# Substitutions in a minibinder against an archaeal HTH hxlR-type protein

The target is an HTH hxlR-type domain-containing protein from Archaea.

Target sequence: MAFNQQDGNEEICPVVSAIESVGTEARLLVLHYLFDGEKGFNELLRATKLSSKTLSLTLKFLESKSIVEREVVSTRPFKVMYRLTEKGYDLKPVFDELGRWGRKWGDSLL

Starting binder sequence: MTRDEIKARARDFSRERVGENGEMSPEFRAAVDTAADEQLDGIESQGGSLDQFEGDDDLLEIFLPVVFKNAVDIYLAQ

A model of the two together, with the target as the first chain:
Amino acid sequence: MAFNQQDGNEEICPVVSAIESVGTEARLLVLHYLFDGEKGFNELLRATKLSSKTLSLTLKFLESKSIVEREVVSTRPFKVMYRLTEKGYDLKPVFDELGRWGRKWGDSLL
Amino acid sequence: MTRDEIKARARDFSRERVGENGEMSPEFRAAVDTAADEQLDGIESQGGSLDQFEGDDDLLEIFLPVVFKNAVDIYLAQ
Repeated sequence: MAFNQQDGNEEICPVVSAIESVGTEARLLVLHYLFDGEKGFNELLRATKLSSKTLSLTLKFLESKSIVEREVVSTRPFKVMYRLTEKGYDLKPVFDELGRWGRKWGDSLL
Repeated sequence: MTRDEIKARARDFSRERVGENGEMSPEFRAAVDTAADEQLDGIESQGGSLDQFEGDDDLLEIFLPVVFKNAVDIYLAQ
């Protein structure tokens, strides 16, 4: 339970909070493919290999956290583009370091 | 969402805006169906999925008025 004798700190650890927001495979994949620019739904579907339902729910969640935003770019036919917000782009260095760690240790983890 | 579910939502949206007692003429109902099918066919022809509306009521609130407006255009052109 408590990591020392008495944990008087009731604040949620910032690392845990970040992981709860972006720490699923689906969320990480979507973020990964948005770092180099905006994408439509079908581009993300093809790139991430997620099911359509999973991708839709993932995008809605990331939008609800202001990590991703969308723009309706056409109504004939209806089309939406997705891109990272400033908050979303701030995750890039974190992704780079996680990638470096994964390349160093990844074979031993699988 | 299925095509039928989205089309039912488009009919409901349109009914609330055109008819006292919620009744649409057969001609306008057909225009709504045509407008919805055109939009959904367009989405799918570009490799998209109708599941993008799943759990996303805000996106539906933007989409359904577009269908209704297109239905009005179709109806008036006849």

Every structure and binding outcome here is computed, and none has been measured.

## Trial 1: Leu59Phe

Relative to the starting design, our first parent, Leu59Phe weakens the predicted association with the target. Leu59, in the binder's fourth helix, rests against target Arg70 and Phe78. With phenylalanine there, the model cannot place the binder with confidence, so there are no new contacts to interpret. The rigid ring may be too bulky for this spot. Leucine stays.

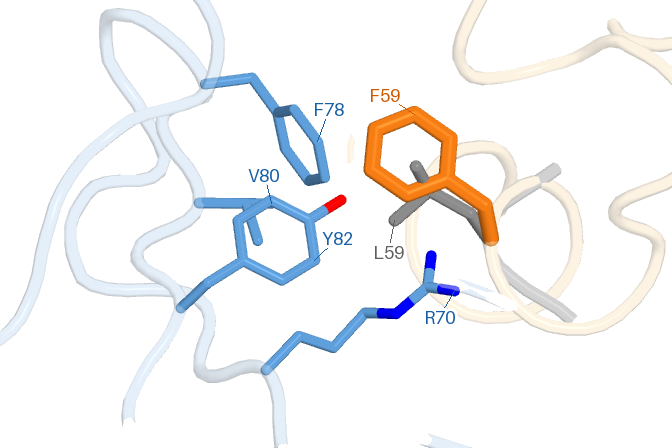
Leu59Phe beside target Arg70, Phe78, Val80 and Tyr82, with the old side chain in gray, the new one in orange and target residues in blue. Throughout, dashed lines are the polar contacts of just the one model drawn; the text goes by what most predictions agree on, which may be fewer bonds.

## Trial 2: Phe53Ile

For Phe53Ile, the prediction is that binding goes down. Both side chains, in the binder's third helix, touch target Phe78. Elsewhere, binder Ile62 loses Phe78 and the backbone of binder Gln52 loses its hydrogen bond to target Ser56, although binder Ile43 and Asp51 gain contacts. A smaller, branched side chain may support the surrounding helices differently. The parent keeps Phe53.

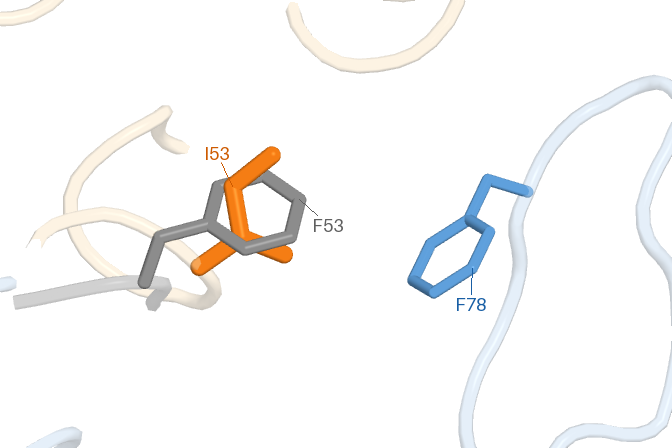
Phe53Ile and target Phe78.

## Trial 3: Asp58Lys

For the Asp58Lys variant, predicted binding persists essentially unchanged. Asp58, early in the fourth helix, forms a salt bridge with target Lys60, whereas lysine finds no lasting partner. Reversing a charge might seem costly, but this bridge appears dispensable, perhaps because binder Asp56 also pairs with Lys60. With no advantage, the substitution is not carried forward.

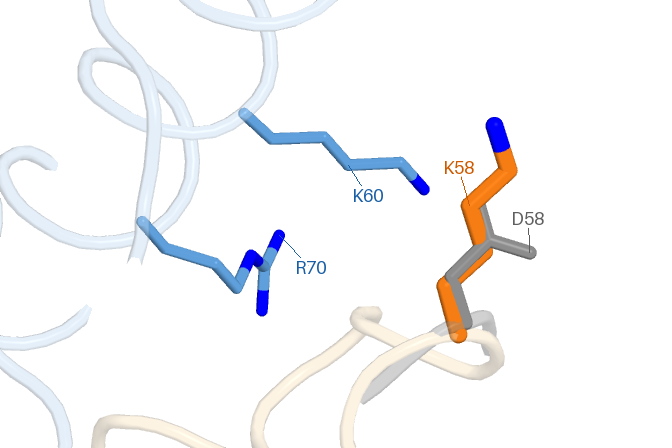
Asp58Lys with target Lys60 and Arg70.

## Trial 4: Gln39Glu

As for Gln39Glu, the binder is expected to bind about as well as before. From the second helix, Gln39 hydrogen-bonds to the backbone of target loop residues Thr75 and Phe78. Glutamate keeps the bond to Phe78 and leans on Pro77, while binder Ile43 gains contact with Phe78. A polar group of the same reach seems an adequate replacement. Gln39 remains.

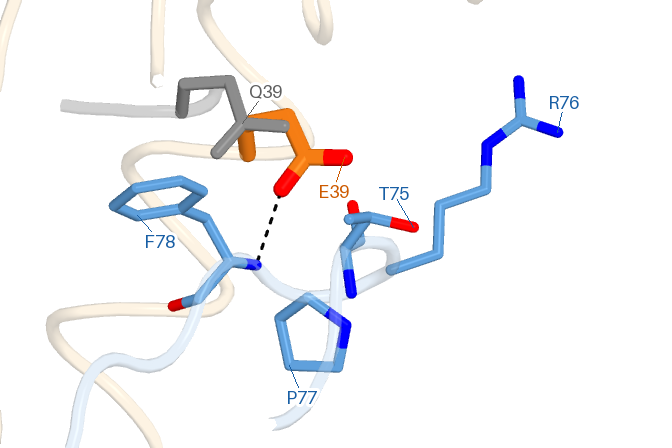
Gln39Glu beside target Thr75, Arg76, Pro77 and Phe78.

## Trial 5: Gln46Glu

Carrying Gln46Glu, the binder is predicted to be no different from the parent. Gln46, also in the second helix, uses its backbone to hydrogen-bond with target Asn42. Glutamate only grazes Asn42 and Pro77, so neither that bond nor the added charge appears to matter much. The parent is unchanged.

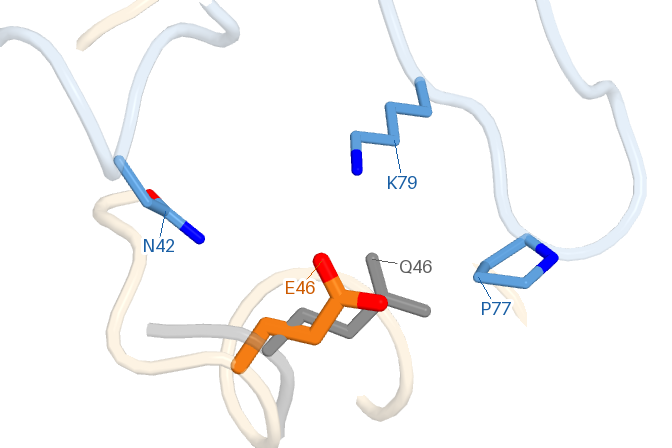
Gln46Glu with target Asn42, Pro77 and Lys79.

## Trial 6: Gly55Tyr

Relative to the parent, Gly55Tyr strengthens the modelled association. Gly55, in the third helix, has no side chain and hardly reaches target Leu57 and Lys60. Tyrosine lies against target Lys53, whose long hydrocarbon stem is a plausible partner for an aromatic ring.

The neighbors adjust too. Binder Gln52 trades its backbone bond to target Ser56 for a hydrogen bond to Tyr82, binder Asn70 settles against target Arg76, and binder Phe53 leaves target Phe78. The gain may reflect both the added surface and this reseating. The variant becomes the parent.

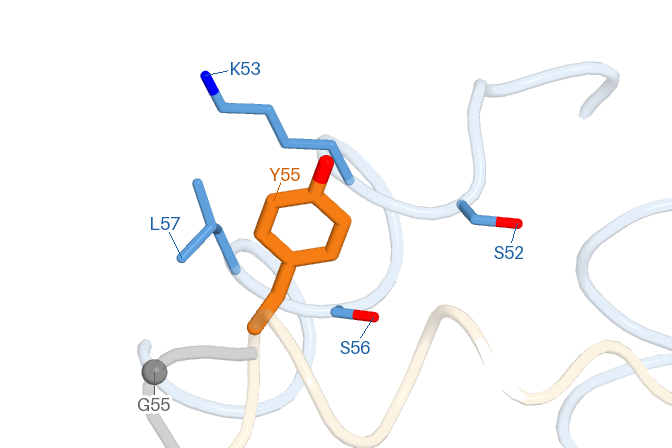
Gly55Tyr beside target Ser52, Lys53, Ser56 and Leu57.

## Trial 7: Asp51Glu

The prediction for Asp51Glu is that binding stays flat. In the current parent, Asp51 of the third helix only brushes target Ser52. The longer glutamate makes fuller contact, but with a small polar residue that probably offers little surface to bury. Asp51 is retained.

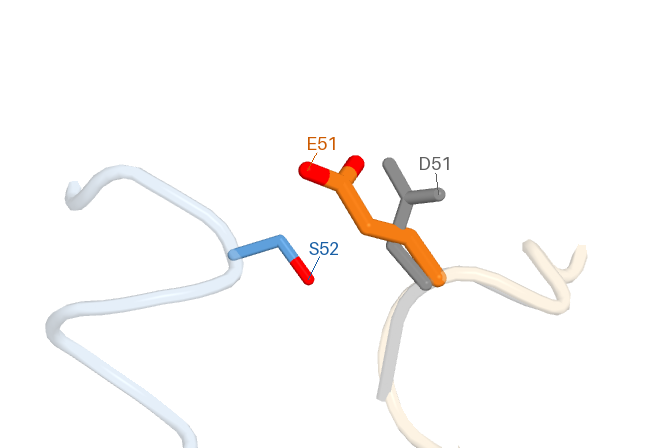
Asp51Glu and target Ser52.

## Trial 8: Ile62Met

For the Ile62Met variant, computed binding improves. Ile62, in the fourth helix, touches target Phe78. Methionine holds that contact and extends to Arg70 on a target strand. Binder Leu59 also gains target Val80, although binder Asn70 slips off Arg76. A longer, flexible, nonpolar chain seems well suited to the space between the phenylalanine ring and the arginine. Met62 joins Tyr55 in the parent.

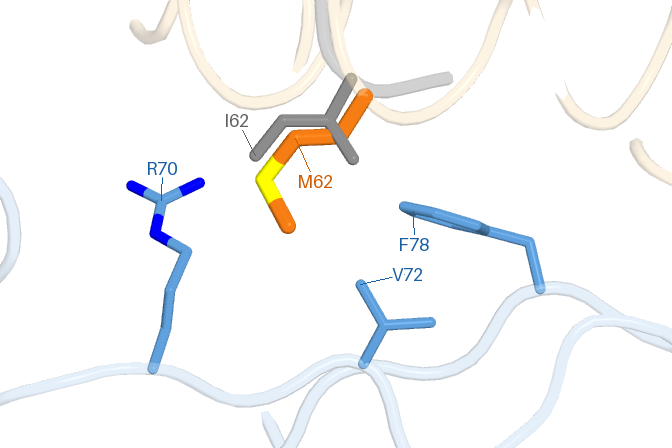
Ile62Met with target Arg70, Val72 and Phe78.

## Trial 9: Val66Thr

As for Val66Thr, the binder ends up binding worse in the prediction. Val66, a turn further along the fourth helix, contacts target Thr75 and Phe78, while threonine keeps only Thr75. Binder Gln39 loses its bonds to the target loop's backbone and Leu59 loses target Arg70, despite gains at binder Ile43 and Asn70. Threonine has nearly valine's shape, so the likely problem is a hydroxyl where a methyl group suits the nonpolar surroundings. Valine stays.

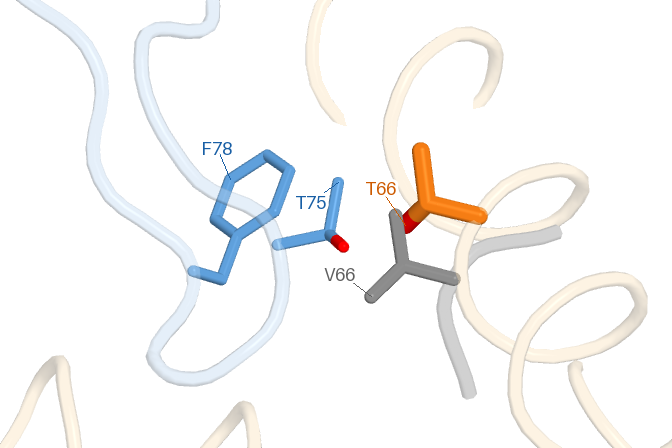
Val66Thr beside target Thr75 and Phe78.

## Trial 10: Phe63Met

Carrying Phe63Met, the binder is predicted to be weaker than the parent. Both residues reach target Phe78 from the fourth helix, and the variant even adds contacts, from binder Gln39 to Phe78 and from Tyr55 to target Leu57. The contacts therefore do not explain the decline. A broad ring may fit Phe78, or brace the binder, better than a flexible chain. Phe63 is kept.

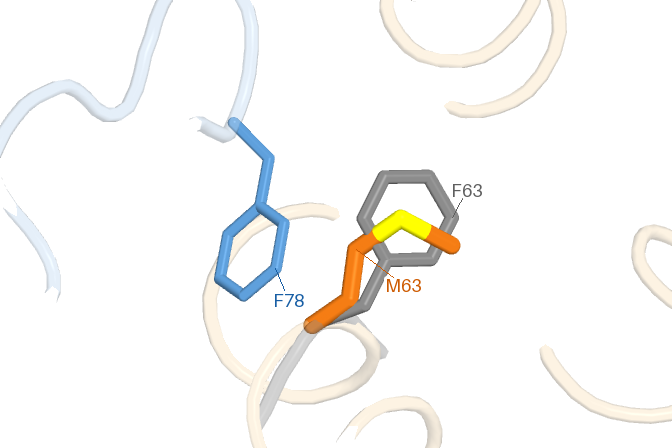
Phe63Met and target Phe78.

## Trial 11: Asp73Asn

Relative to the parent, Asp73Asn does not appreciably alter the predicted association. Asp73, late in the fourth helix, forms a salt bridge with target Arg76. Neutral asparagine makes no persistent contact. An exposed ion pair often contributes little because water solvates both partners well, which may be the case here. Asp73 remains.

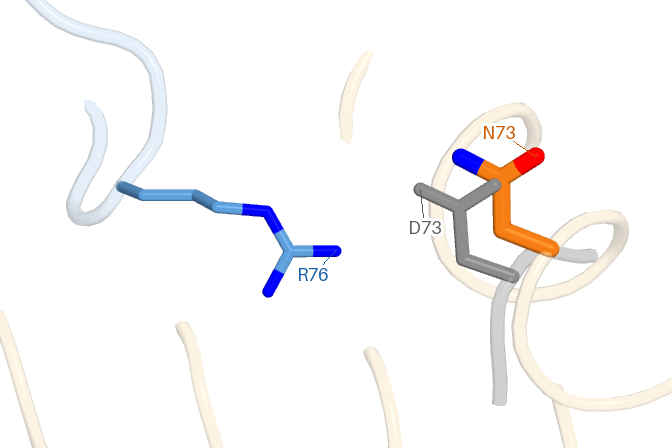
Asp73Asn and target Arg76.

## Trial 12: Tyr55Asn

With Tyr55Asn, predicted binding is down. Binder Tyr55 now lies against target Lys53 and Ser56, whereas asparagine only skims Lys53, Leu57 and Lys60. Binder Gln52 loses its bond to target Tyr82 and Val66 loses Phe78, while binder Ile43, Asp51 and Phe53 gain contacts. Asparagine thus resembles the original glycine, suggesting that this position needs a large side chain to reach the target helix. Tyrosine stays.

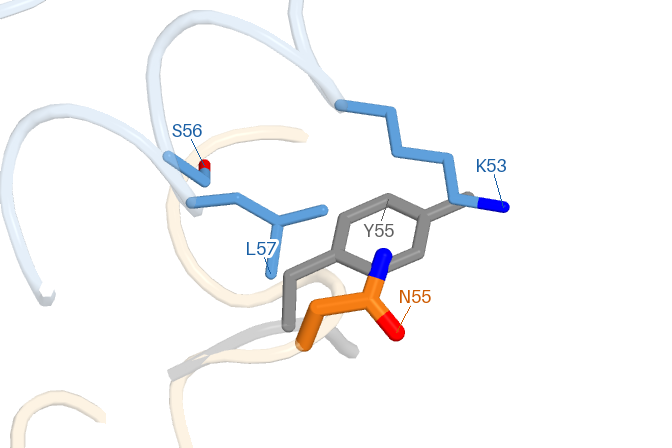
Tyr55Asn with target Lys53, Ser56 and Leu57.

## Trial 13: Gln39Met

For the Gln39Met variant, modelled binding deteriorates. Methionine touches target Phe78 but cannot replace glutamine's hydrogen bonds to the loop backbone. Binder Leu59 also loses target Arg70 and Val80, and Tyr55 loses Ser56. A new salt bridge from binder Glu38 to target Arg76 is not enough to compensate. Since glutamate is tolerated here and still bonds to Phe78, a polar anchor to the backbone seems to be what matters. Gln39 is retained.

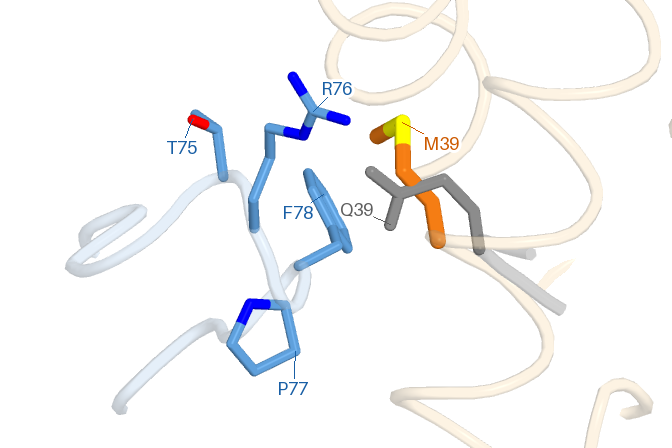
Gln39Met beside target Thr75, Arg76, Pro77 and Phe78.

## Trial 14: Gln52Tyr

As for Gln52Tyr, the binder is expected to bind far worse than before. Gln52, in the third helix, rests on target Phe41 and hydrogen-bonds to Tyr82. Tyrosine keeps Phe41 but loses the bond. Further away, binder Met62 loses target Arg70 and Val66 loses Phe78, while binder Asp51 and Phe53 pick up contacts. The bulky ring may shift the binder enough to disturb the fourth helix's fit. The parent keeps Gln52.

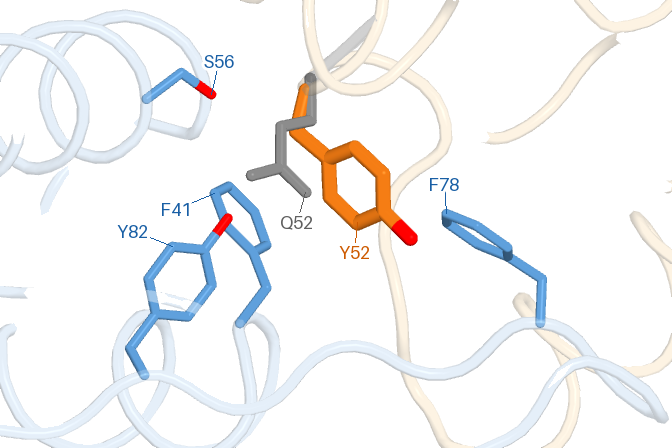
Gln52Tyr with target Phe41, Ser56, Phe78 and Tyr82.

## Trial 15: Asp58Trp

Carrying Asp58Trp, the binder is a weaker predicted binder than the parent. Tryptophan gives up the salt bridge to target Lys60 and spreads over target Arg70, Val72 and Val80. Meanwhile, binder Leu59 and Met62 both lose Arg70, and Asp56 loses its own bridge to Lys60.

Lysine at position 58 is tolerated, so removing the aspartate is unlikely to be the whole cause. More plausibly, the large ring displaces useful neighboring interactions. Asp58 stays.

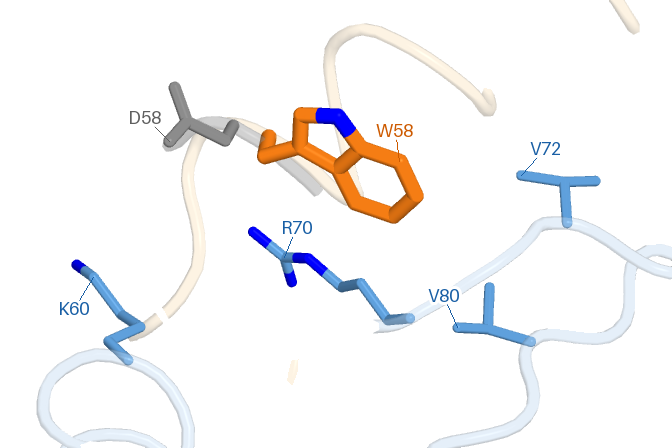
Asp58Trp beside target Lys60, Arg70, Val72 and Val80.

## Trial 16: Gln52Thr

Relative to the parent, Gln52Thr weakens the computed association. Threonine still touches target Phe41 but makes no hydrogen bond to Tyr82, probably because it is too short. The other contacts hold, making this a cleaner test of that bond than Gln52Tyr. Both replacements lose it and both decline, which suggests that glutamine's reach and amide tip matter. Gln52 remains.

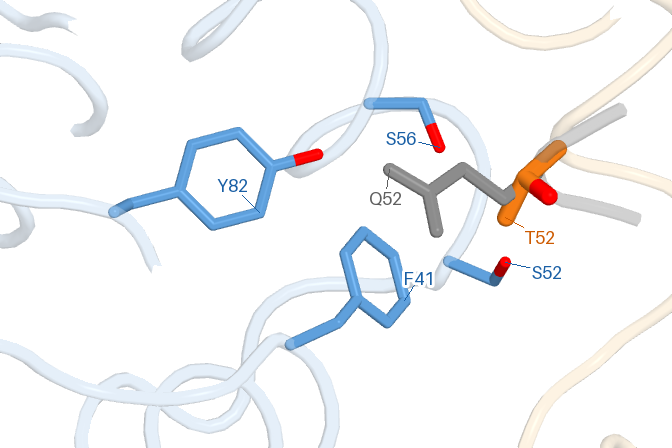
Gln52Thr with target Phe41, Ser52, Ser56 and Tyr82.

## Trial 17: Asn70Gln

With Asn70Gln, predicted binding is up. In this parent, Asn70 of the fourth helix only grazes target Thr75 and Arg76. Glutamine, longer by a methylene group, settles against Arg76 with no other contacts changing. The extra reach is the likely benefit, though glutamine's greater preference for helices may also help. Gln70 joins Tyr55 and Met62 in the parent.

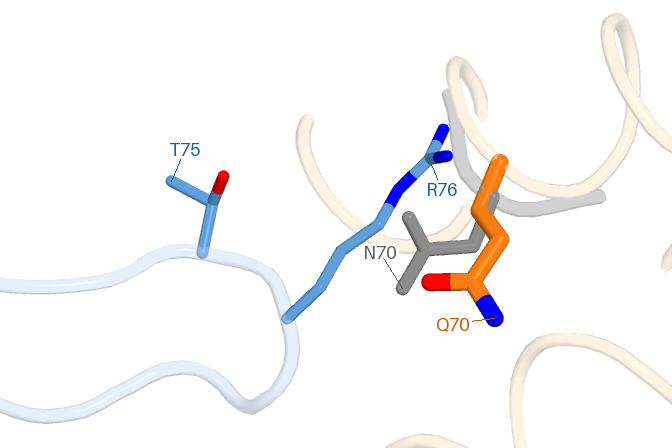
Asn70Gln beside target Thr75 and Arg76.

## Trial 18: Asp73Glu

For the Asp73Glu variant, predicted binding remains about the same. Glutamate preserves aspartate's salt bridge to target Arg76. Together with Asp73Asn, this suggests that neither length nor charge counts for much at this position. Asp73 is kept.

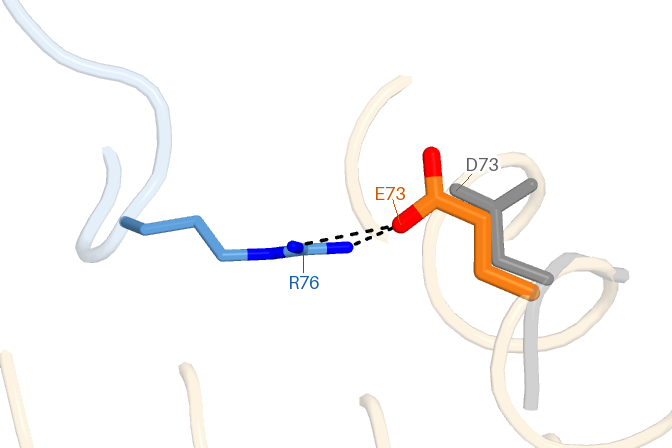
Asp73Glu and target Arg76.

## The final design

The best design overall carries Gly55Tyr, Ile62Met and Asn70Gln. It is predicted to bind far better than the starting design, and its interface is modelled with confidence.

Final binder sequence: MTRDEIKARARDFSRERVGENGEMSPEFRAAVDTAADEQLDGIESQGGSLDQFEYDDDLLEMFLPVVFKQAVDIYLAQ

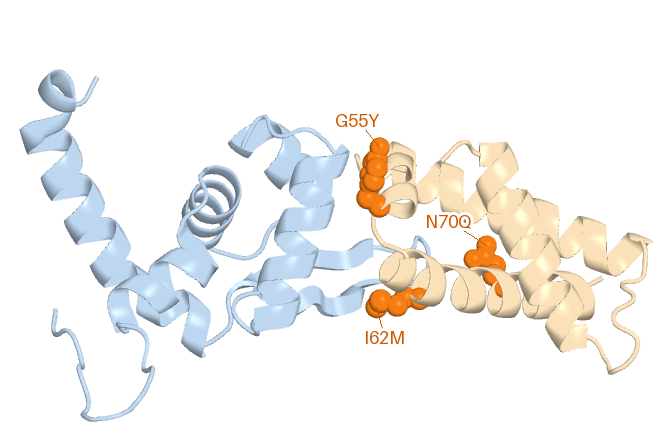
The whole final complex, with the target in pale blue, the binder in pale orange and the side chains that differ from the start as orange spheres.

## What this target wants from a binder

The predictions favor a nonpolar cluster around target Phe78, supplied by binder Ile43, Leu59, Met62, Phe63 and Val66. The preferred choices are leucine at 59, a long flexible chain at 62 that also reaches target Arg70, an aromatic ring at 63 and a small nonpolar residue at 66. Nearby, phenylalanine is favored over isoleucine at 53.

Around this cluster, they favor polar side chains of the right length: glutamine or glutamate at binder position 39 to bond with the target loop's backbone, glutamine at 52 to bond with target Tyr82, and glutamine at 70 to meet target Arg76. A large ring at binder position 55 is favored against target Lys53 and Ser56.

The charge and length changes tried at binder positions 46, 51 and 73, like the charge reversal at 58, make little predicted difference. The changes to avoid are bulky rings at 52, 58 or 59, short side chains at 52 or 55, a hydroxyl at 66 and a nonpolar residue at 39. In these models, a new contact tends to help when it fills an unused space while leaving the main anchors in place.